Side-chain replacements in a minibinder for a Chlorovirus HNH nuclease domain-containing protein

The target is an HNH nuclease domain-containing protein from Chlorovirus.

Target sequence: MSELMYYFSNGDFQTFEQYAINSRGVIVHVQTGVIVSSHNICGYNMAVLSNNDGTQRVISVARAIASTFLEPPSKENVVEHIDQNTSNDRLDNIRWLGA

Starting binder sequence: DYIRSLIFERLFDEANDAFSKLQKVFKKLMKRAKGKSDEDKEIIKKQYKKNTSKVLKKILKRAKKKGFSPKEIELIQEIFGYFMSKSFYNILNN

Predicted complex (target, then binder):
Amino acid sequence: MSELMYYFSNGDFQTFEQYAINSRGVIVHVQTGVIVSSHNICGYNMAVLSNNDGTQRVISVARAIASTFLEPPSKENVVEHIDQNTSNDRLDNIRWLGA
Amino acid sequence: DYIRSLIFERLFDEANDAFSKLQKVFKKLMKRAKGKSDEDKEIIKKQYKKNTSKVLKKILKRAKKKGFSPKEIELIQEIFGYFMSKSFYNILNN
Repeated sequence: MSELMYYFSNGDFQTFEQYAINSRGVIVHVQTGVIVSSHNICGYNMAVLSNNDGTQRVISVARAIASTFLEPPSKENVVEHIDQNTSNDRLDNIRWLGA
Repeated sequence: DYIRSLIFERLFDEANDAFSKLQKVFKKLMKRAKGKSDEDKEIIKKQYKKNTSKVLKKILKRAKKKGFSPKEIELIQEIFGYFMSKSFYNILNN
């Protein structure tokens, strides 16, 4: 489990210190050990995370994996599923695409 | 294709930012409503639903204008419909 990091499309990033993620996209709330539910929406896995100020944000599980475990992206990078199955959120199936 | 994915991710983050701003406003309104009647709190909740729906309509209009397919529009609508439902619960219970 690694502290969840998320790069936004504008080049900024956020560390979600309350959450950890593994290479298969399982997200946990660190303090309680509760698994954060993800929801498959039109083939994509999404989750809702809370910021420290109590507001919430929807994130892509795939982008959370890429942001946490891969090299930092450029603003021109998008997440690609190598096998073209957008539901298959494993680190070995995810890369940054673009240039 | 790559260009559409790039634009999609930018719209996705724009939508998230807009919803975050609404949540900040409505968290303050709900905080000031502590000790007020259930009717006063219900008005705030209805306003939140109305304002989040307006933001989503704006995002969908921009996506259509940029030439996104019906499937891409459906994806945006379904993601943020899910998010609006979940954030409504969070506003209510905090």

All structures here are predicted, and the binding outcomes are computed from them rather than measured.

Trial 1. F8Y, in the binder's first helix, makes predicted binding weaker. Neither ring holds a steady contact with the target. Binder Asp13 loses its salt bridge to target Arg57, but the contacts do not show how an added hydroxyl would cause that.

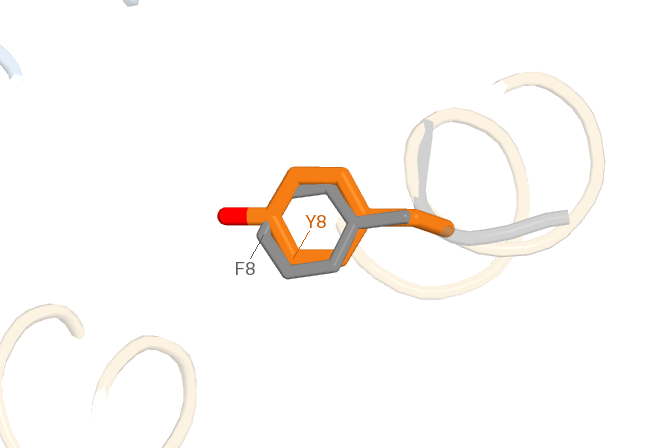
F8Y, with no target residue near enough to draw; the close-ups show the old side chain in gray, the new in orange and target residues in blue. Here and below, any dashes link polar atoms that lie close in one sampled model; the text follows the consensus of the predictions, so the two can differ.

Trial 2. K27R, further along the first helix, is favored by the calculation and gives the new working design. Lysine rests against target Gly54 alone, while arginine also covers Thr55 and hydrogen-bonds to the Gly54 backbone. Broader contact with this stretch may account for the gain.

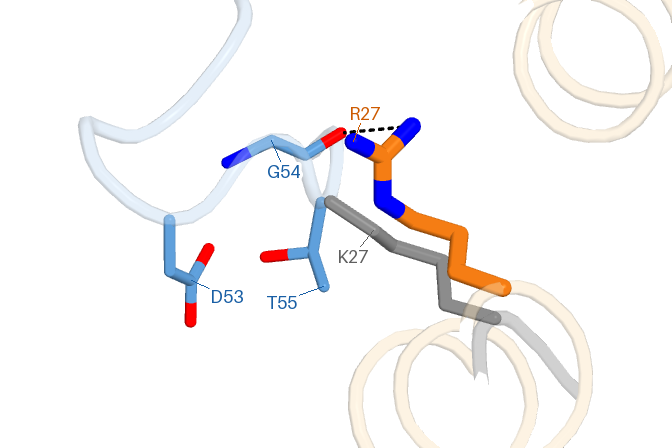
K27R with target Asp53, Gly54 and Thr55.

Trial 3. E9Y, in the first helix, brings a large predicted loss. The glutamate's salt bridge to target Arg63 gives way to a ring lying against Tyr44, Ser60 and Arg63, with a hydrogen bond to Ser60. Binder Ser5 and Phe8 pick up contacts, but Leu6, Phe12 and Arg27 each give one up. Fitting the ring in seems to unsettle the whole helix.

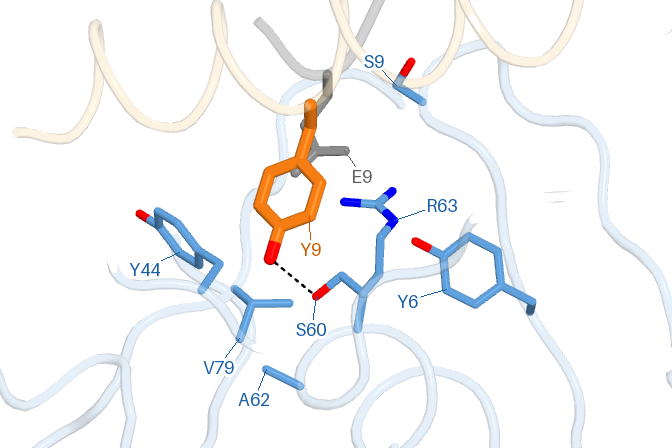
E9Y amid target residues including Tyr44, Ser60 and Arg63.

Trial 4. With R27I the design ranks higher, and the replacement is carried forward. Isoleucine stays against target Gly54 and Thr55 without the backbone hydrogen bond, and binder Ile91 now meets target Gln56. That bond is evidently dispensable, and I infer that a snug nonpolar surface matters more here than charge.

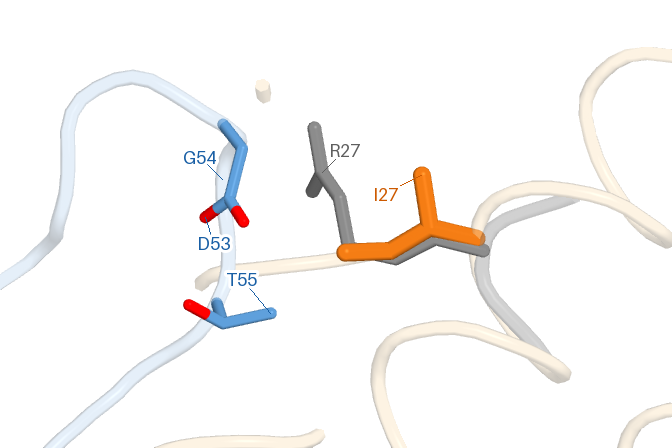
R27I beside target Asp53, Gly54 and Thr55.

Trial 5. K86Q, in the third helix, leaves predicted binding essentially unchanged, so the working design keeps lysine. Both side chains lean on target Val48, presumably through their methylene groups, which would make the charge incidental. Binder Gln23 lets go of target Thr55 at no evident cost.

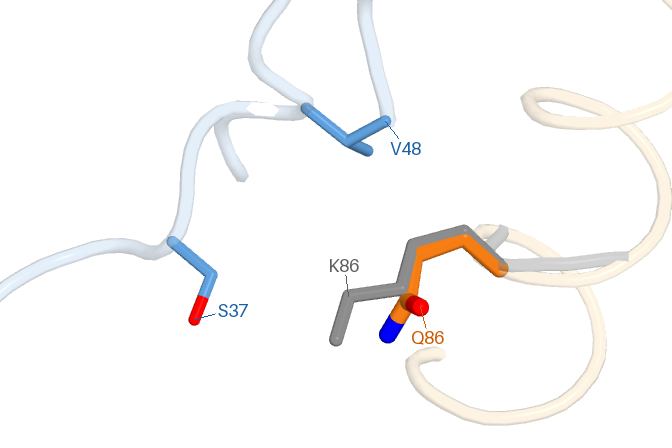
K86Q with target Ser37 and Val48.

Trial 6. F80T, in the third helix, is strongly disfavored by the calculation. The phenylalanine touches target Val58, whereas threonine makes no lasting contact. Binder Ile79 also loses Val58, and Phe12 loses target Ile59. The ring probably supports a hydrophobic cluster spanning both binder helices.

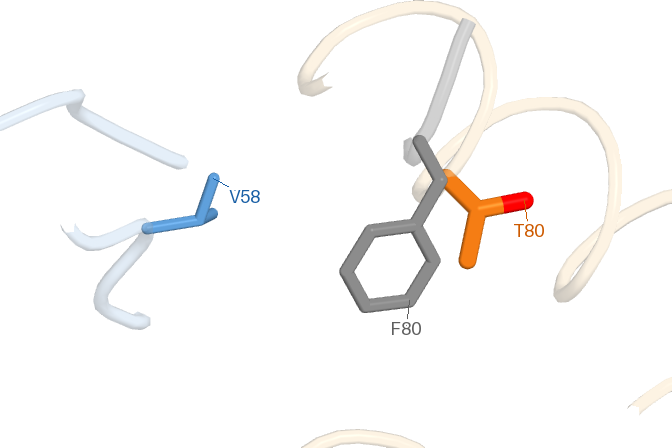
F80T and target Val58.

Trial 7. For F83V, one turn further on, predicted binding is much weaker. Phe83 spans target Val48, Gln56, Arg57 and Val58, but valine reaches only Val48. Although still hydrophobic, it appears too small to cover this strand surface, and the salt bridge from binder Asp13 to target Arg57 goes as well.

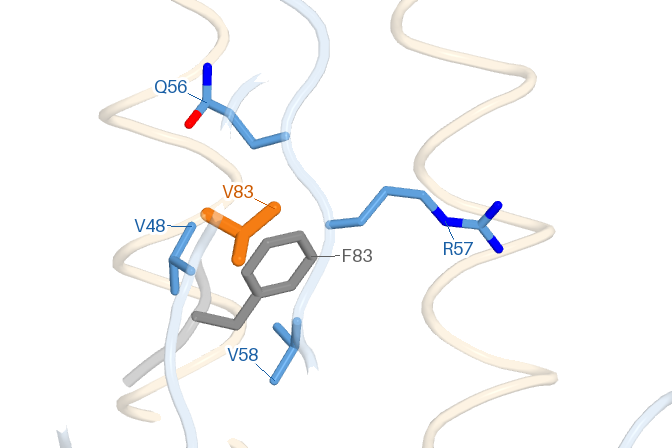
F83V against target Val48, Gln56, Arg57 and Val58.

Trial 8. I79F, in the third helix, is predicted to destabilize the complex. The ring retains isoleucine's contacts with target Ile41, Met46 and Val58 and adds His39 and Val48. Yet binder Leu6, Phe12 and Asp13 all lose interactions. My reading is that isoleucine already fills the space, and extra bulk displaces the first helix.

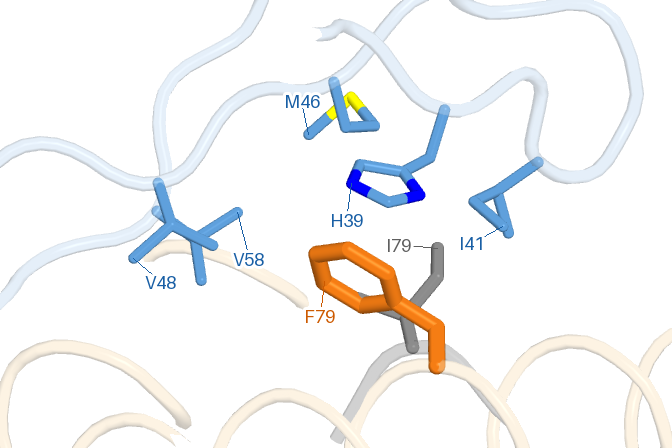
I79F with target His39, Ile41, Met46, Val48 and Val58, the old binder superposed on the new pose.

Trial 9. D13H, in the first helix, ranks lower than the working design. Aspartate hydrogen-bonds to both the side chain and backbone of target Ser9 and forms a salt bridge with Arg57. Histidine keeps the contact with target Phe8 and hydrogen-bonds to Asn10 and Arg57 instead. A largely neutral imidazole is likely a poor substitute for a carboxylate facing arginine.

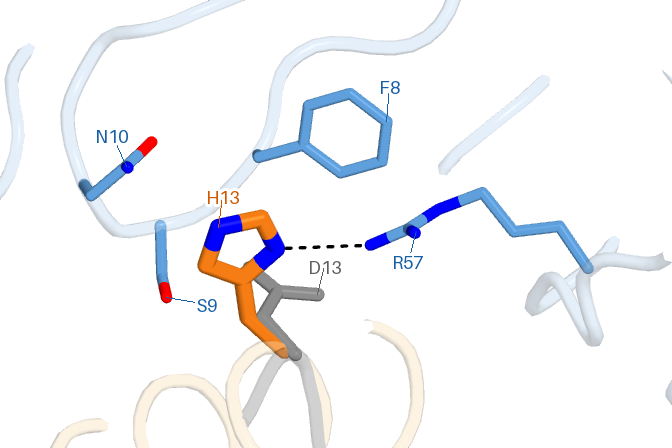
D13H among target Phe8, Ser9, Asn10 and Arg57.

Trial 10. The calculation disfavors S5V, near the start of the first helix. Either residue touches target Val78, and binder Glu9 gains a contact there and a salt bridge to target Arg63. The contacts do not explain the loss, though valine's low helix propensity could contribute.

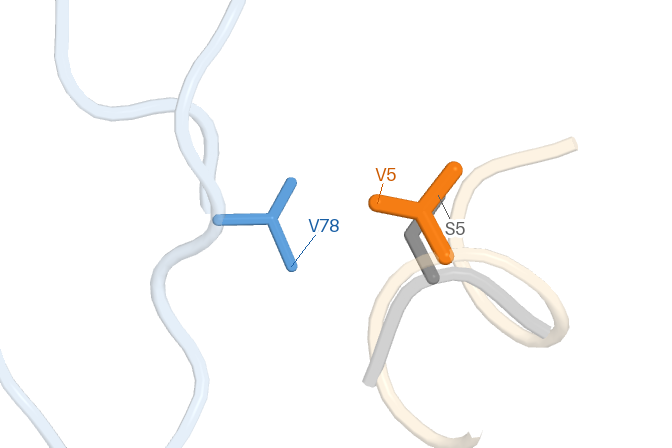
S5V next to target Val78.

Trial 11. L6Q, at the next position, ranks about level with the working design and is not kept. Leucine lies against target Glu76 and Val78. Glutamine gives up Val78 but hydrogen-bonds to the Glu76 backbone, apparently an even trade.

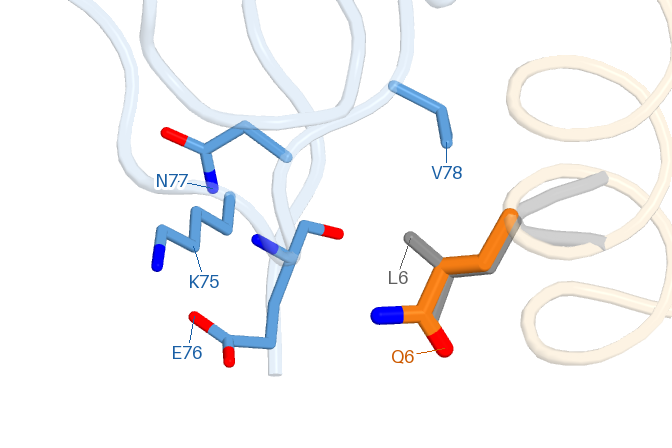
L6Q alongside target Lys75, Glu76, Asn77 and Val78.

Trial 12. K24S, in the first helix, makes little difference to predicted binding, and lysine stays. The long side chain rests on target Thr55, which serine only grazes. This contact seems to contribute little.

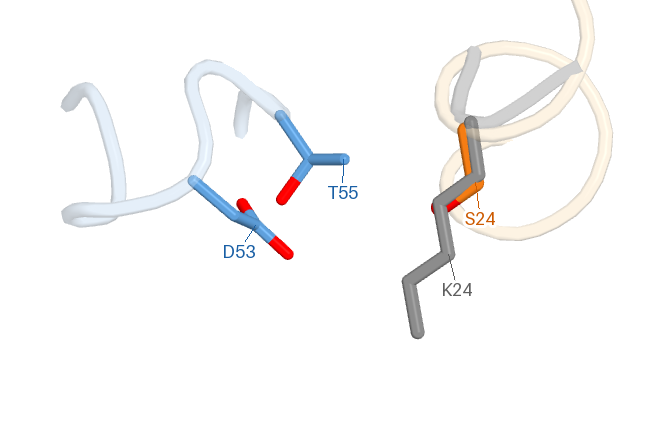
K24S with target Asp53 and Thr55.

Trial 13. L6R yields neither a clear predicted gain nor a loss, so leucine remains. Arginine preserves the contacts with target Glu76 and Val78, without forming a salt bridge to the glutamate. With leucine, glutamine and arginine all comparable, this first-helix position looks tolerant of polarity and charge.

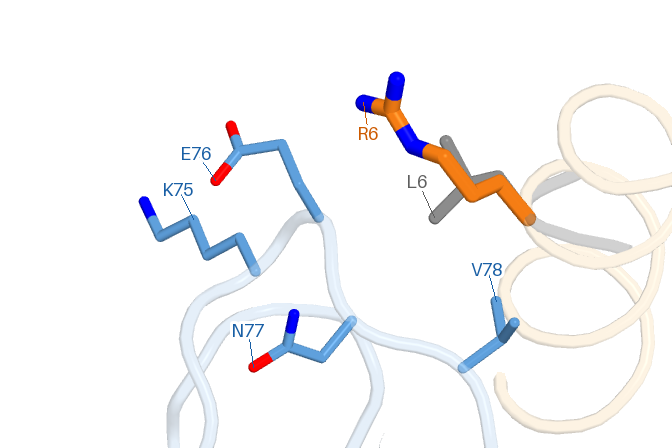
L6R near target Lys75, Glu76, Asn77 and Val78.

Trial 14. L75R, in the third helix, is predicted to destabilize the complex considerably. Leucine nestles against target Ile41, Cys42 and Tyr44. Arginine keeps only Ile41 of these and hydrogen-bonds to the Asn40 backbone, while binder Ile79 loses target Met46. The new bond apparently cannot pay for the lost hydrophobic packing.

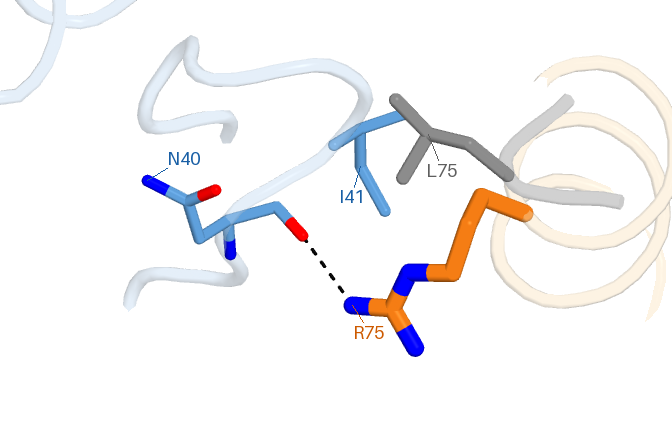
L75R with target Asn40 and Ile41, the old binder overlaid on the new pose.

Trial 15. F83N ranks far lower. Asparagine abandons the ring's contacts with target Val48 and Gln56 through Val58, merely brushing His39, and the binder shifts on the target. Taken with the valine result, this suggests that the third helix needs a large nonpolar side chain here as an anchor.

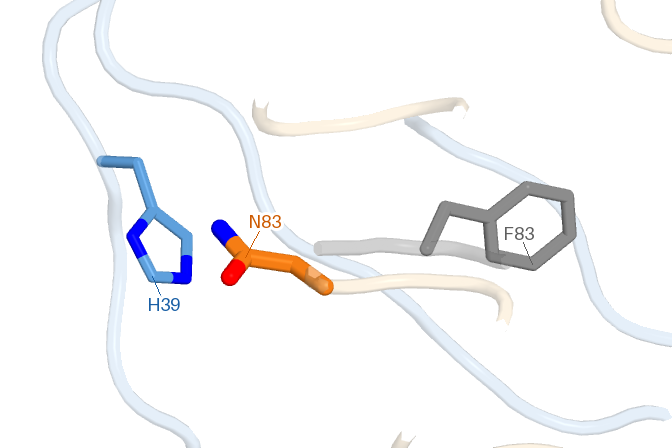
F83N and target His39, with the old binder superposed on the new pose.

Trial 16. Predicted binding is much weaker with I27N. Asparagine hardly reaches target Gly54 and Thr55, and binder Ser87, Asn90 and Ile91 all lose interactions with target Gln56. Lysine, arginine and isoleucine each offer more hydrocarbon than this short amide, which may help hold the neighboring end of the third helix in place.

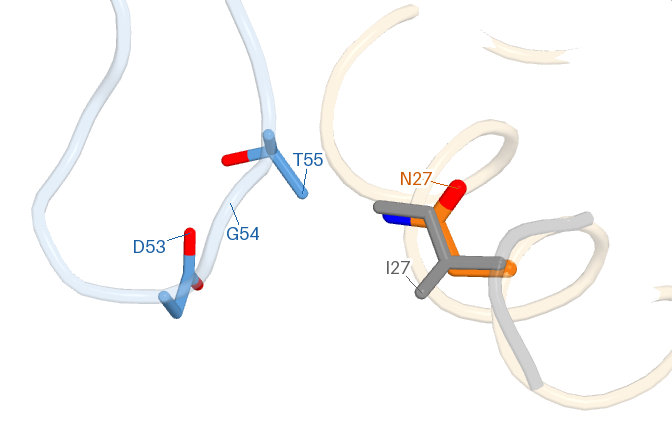
I27N facing target Asp53, Gly54 and Thr55.

Trial 17. S87Y, in the third helix, produces a large predicted loss. Serine sits against target Gln56, but tyrosine finds no steady partner on the target, and binder Gln23 loses its packing with Gln56 too. There is probably no room for a ring where the serine fits.

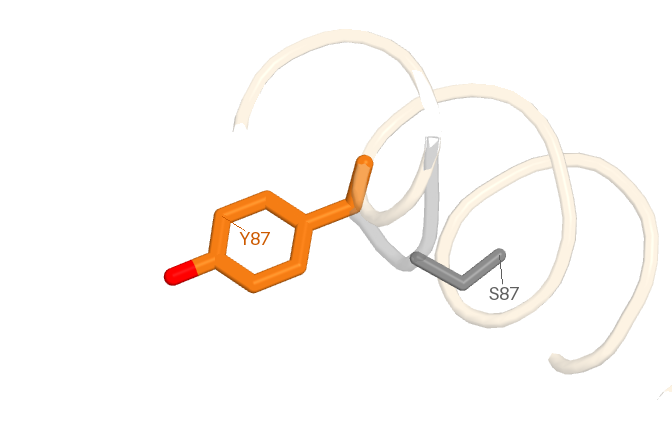
S87Y, with the old binder overlaid on the new pose and no target residue close enough to show.

Trial 18. F80Y is disfavored by the calculation. The ring still meets target Val58, so no lost contact accounts for the result. A hydroxyl may be unwelcome in these hydrophobic surroundings, although keeping the ring costs less than exchanging it for threonine.

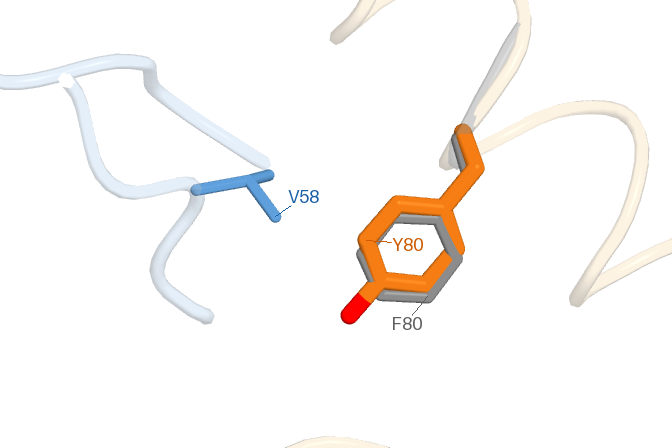
F80Y beside target Val58.

Trial 19. S87P ranks far below the working design. Proline keeps the contact with target Gln56, but earlier in the same helix Leu75 loses target Ile41, and Ile79 and Phe80 lose target Val58. Lacking a backbone amide hydrogen, proline probably distorts the helix that presents them.

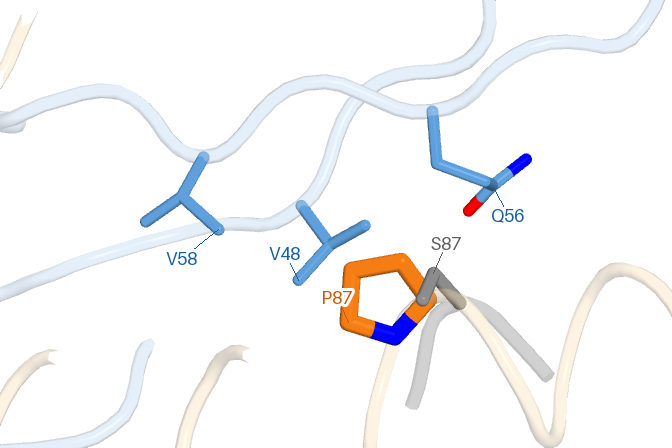
S87P with target Val48, Gln56 and Val58.

The best design overall comes from trial 4. It differs from the start only by K27I, reached by way of arginine, yet its predicted binding is much stronger and its interface is modelled with confidence.

Final binder sequence: DYIRSLIFERLFDEANDAFSKLQKVFIKLMKRAKGKSDEDKEIIKKQYKKNTSKVLKKILKRAKKKGFSPKEIELIQEIFGYFMSKSFYNILNN

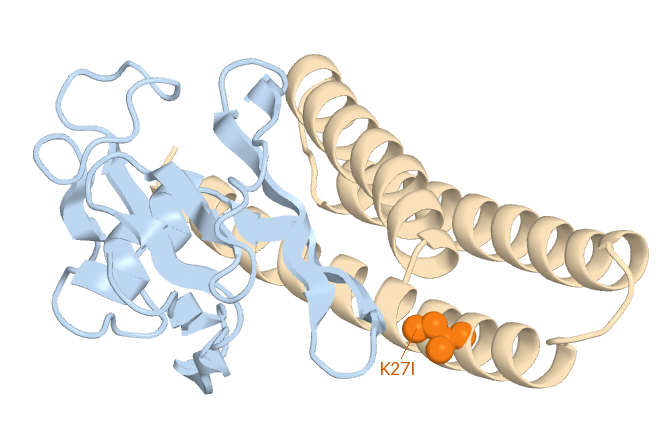
The final complex, with the target pale blue, the binder pale orange and the side chain changed from the start, Ile27, as orange spheres.

The predictions favor a binder that covers the target's hydrophobic strand surface, around Ile41, Tyr44, Met46, Val48 and Val58, with closely fitted nonpolar side chains. On the third helix that means leucine at 75, isoleucine rather than a larger ring at 79, and phenylalanine at both 80 and 83. A small residue that leaves the helix intact, here serine, suits position 87 beside target Gln56. On the first helix, the calculation prefers isoleucine at 27 against target Gly54 and Thr55, and aspartate at 13 to engage target Ser9 and Arg57.

Binder positions 6, 24 and 86 tolerate the replacements tried, while Ser5, Phe8 and Glu9 fare better than their alternatives. The predictions argue against shrinking the hydrophobic anchors or making them polar, putting a short polar residue at 27, adding rings at 9, 79 or 87, and placing proline at 87. New contacts at one position are no assurance of a predicted gain when the rest of the interface loosens to accommodate them.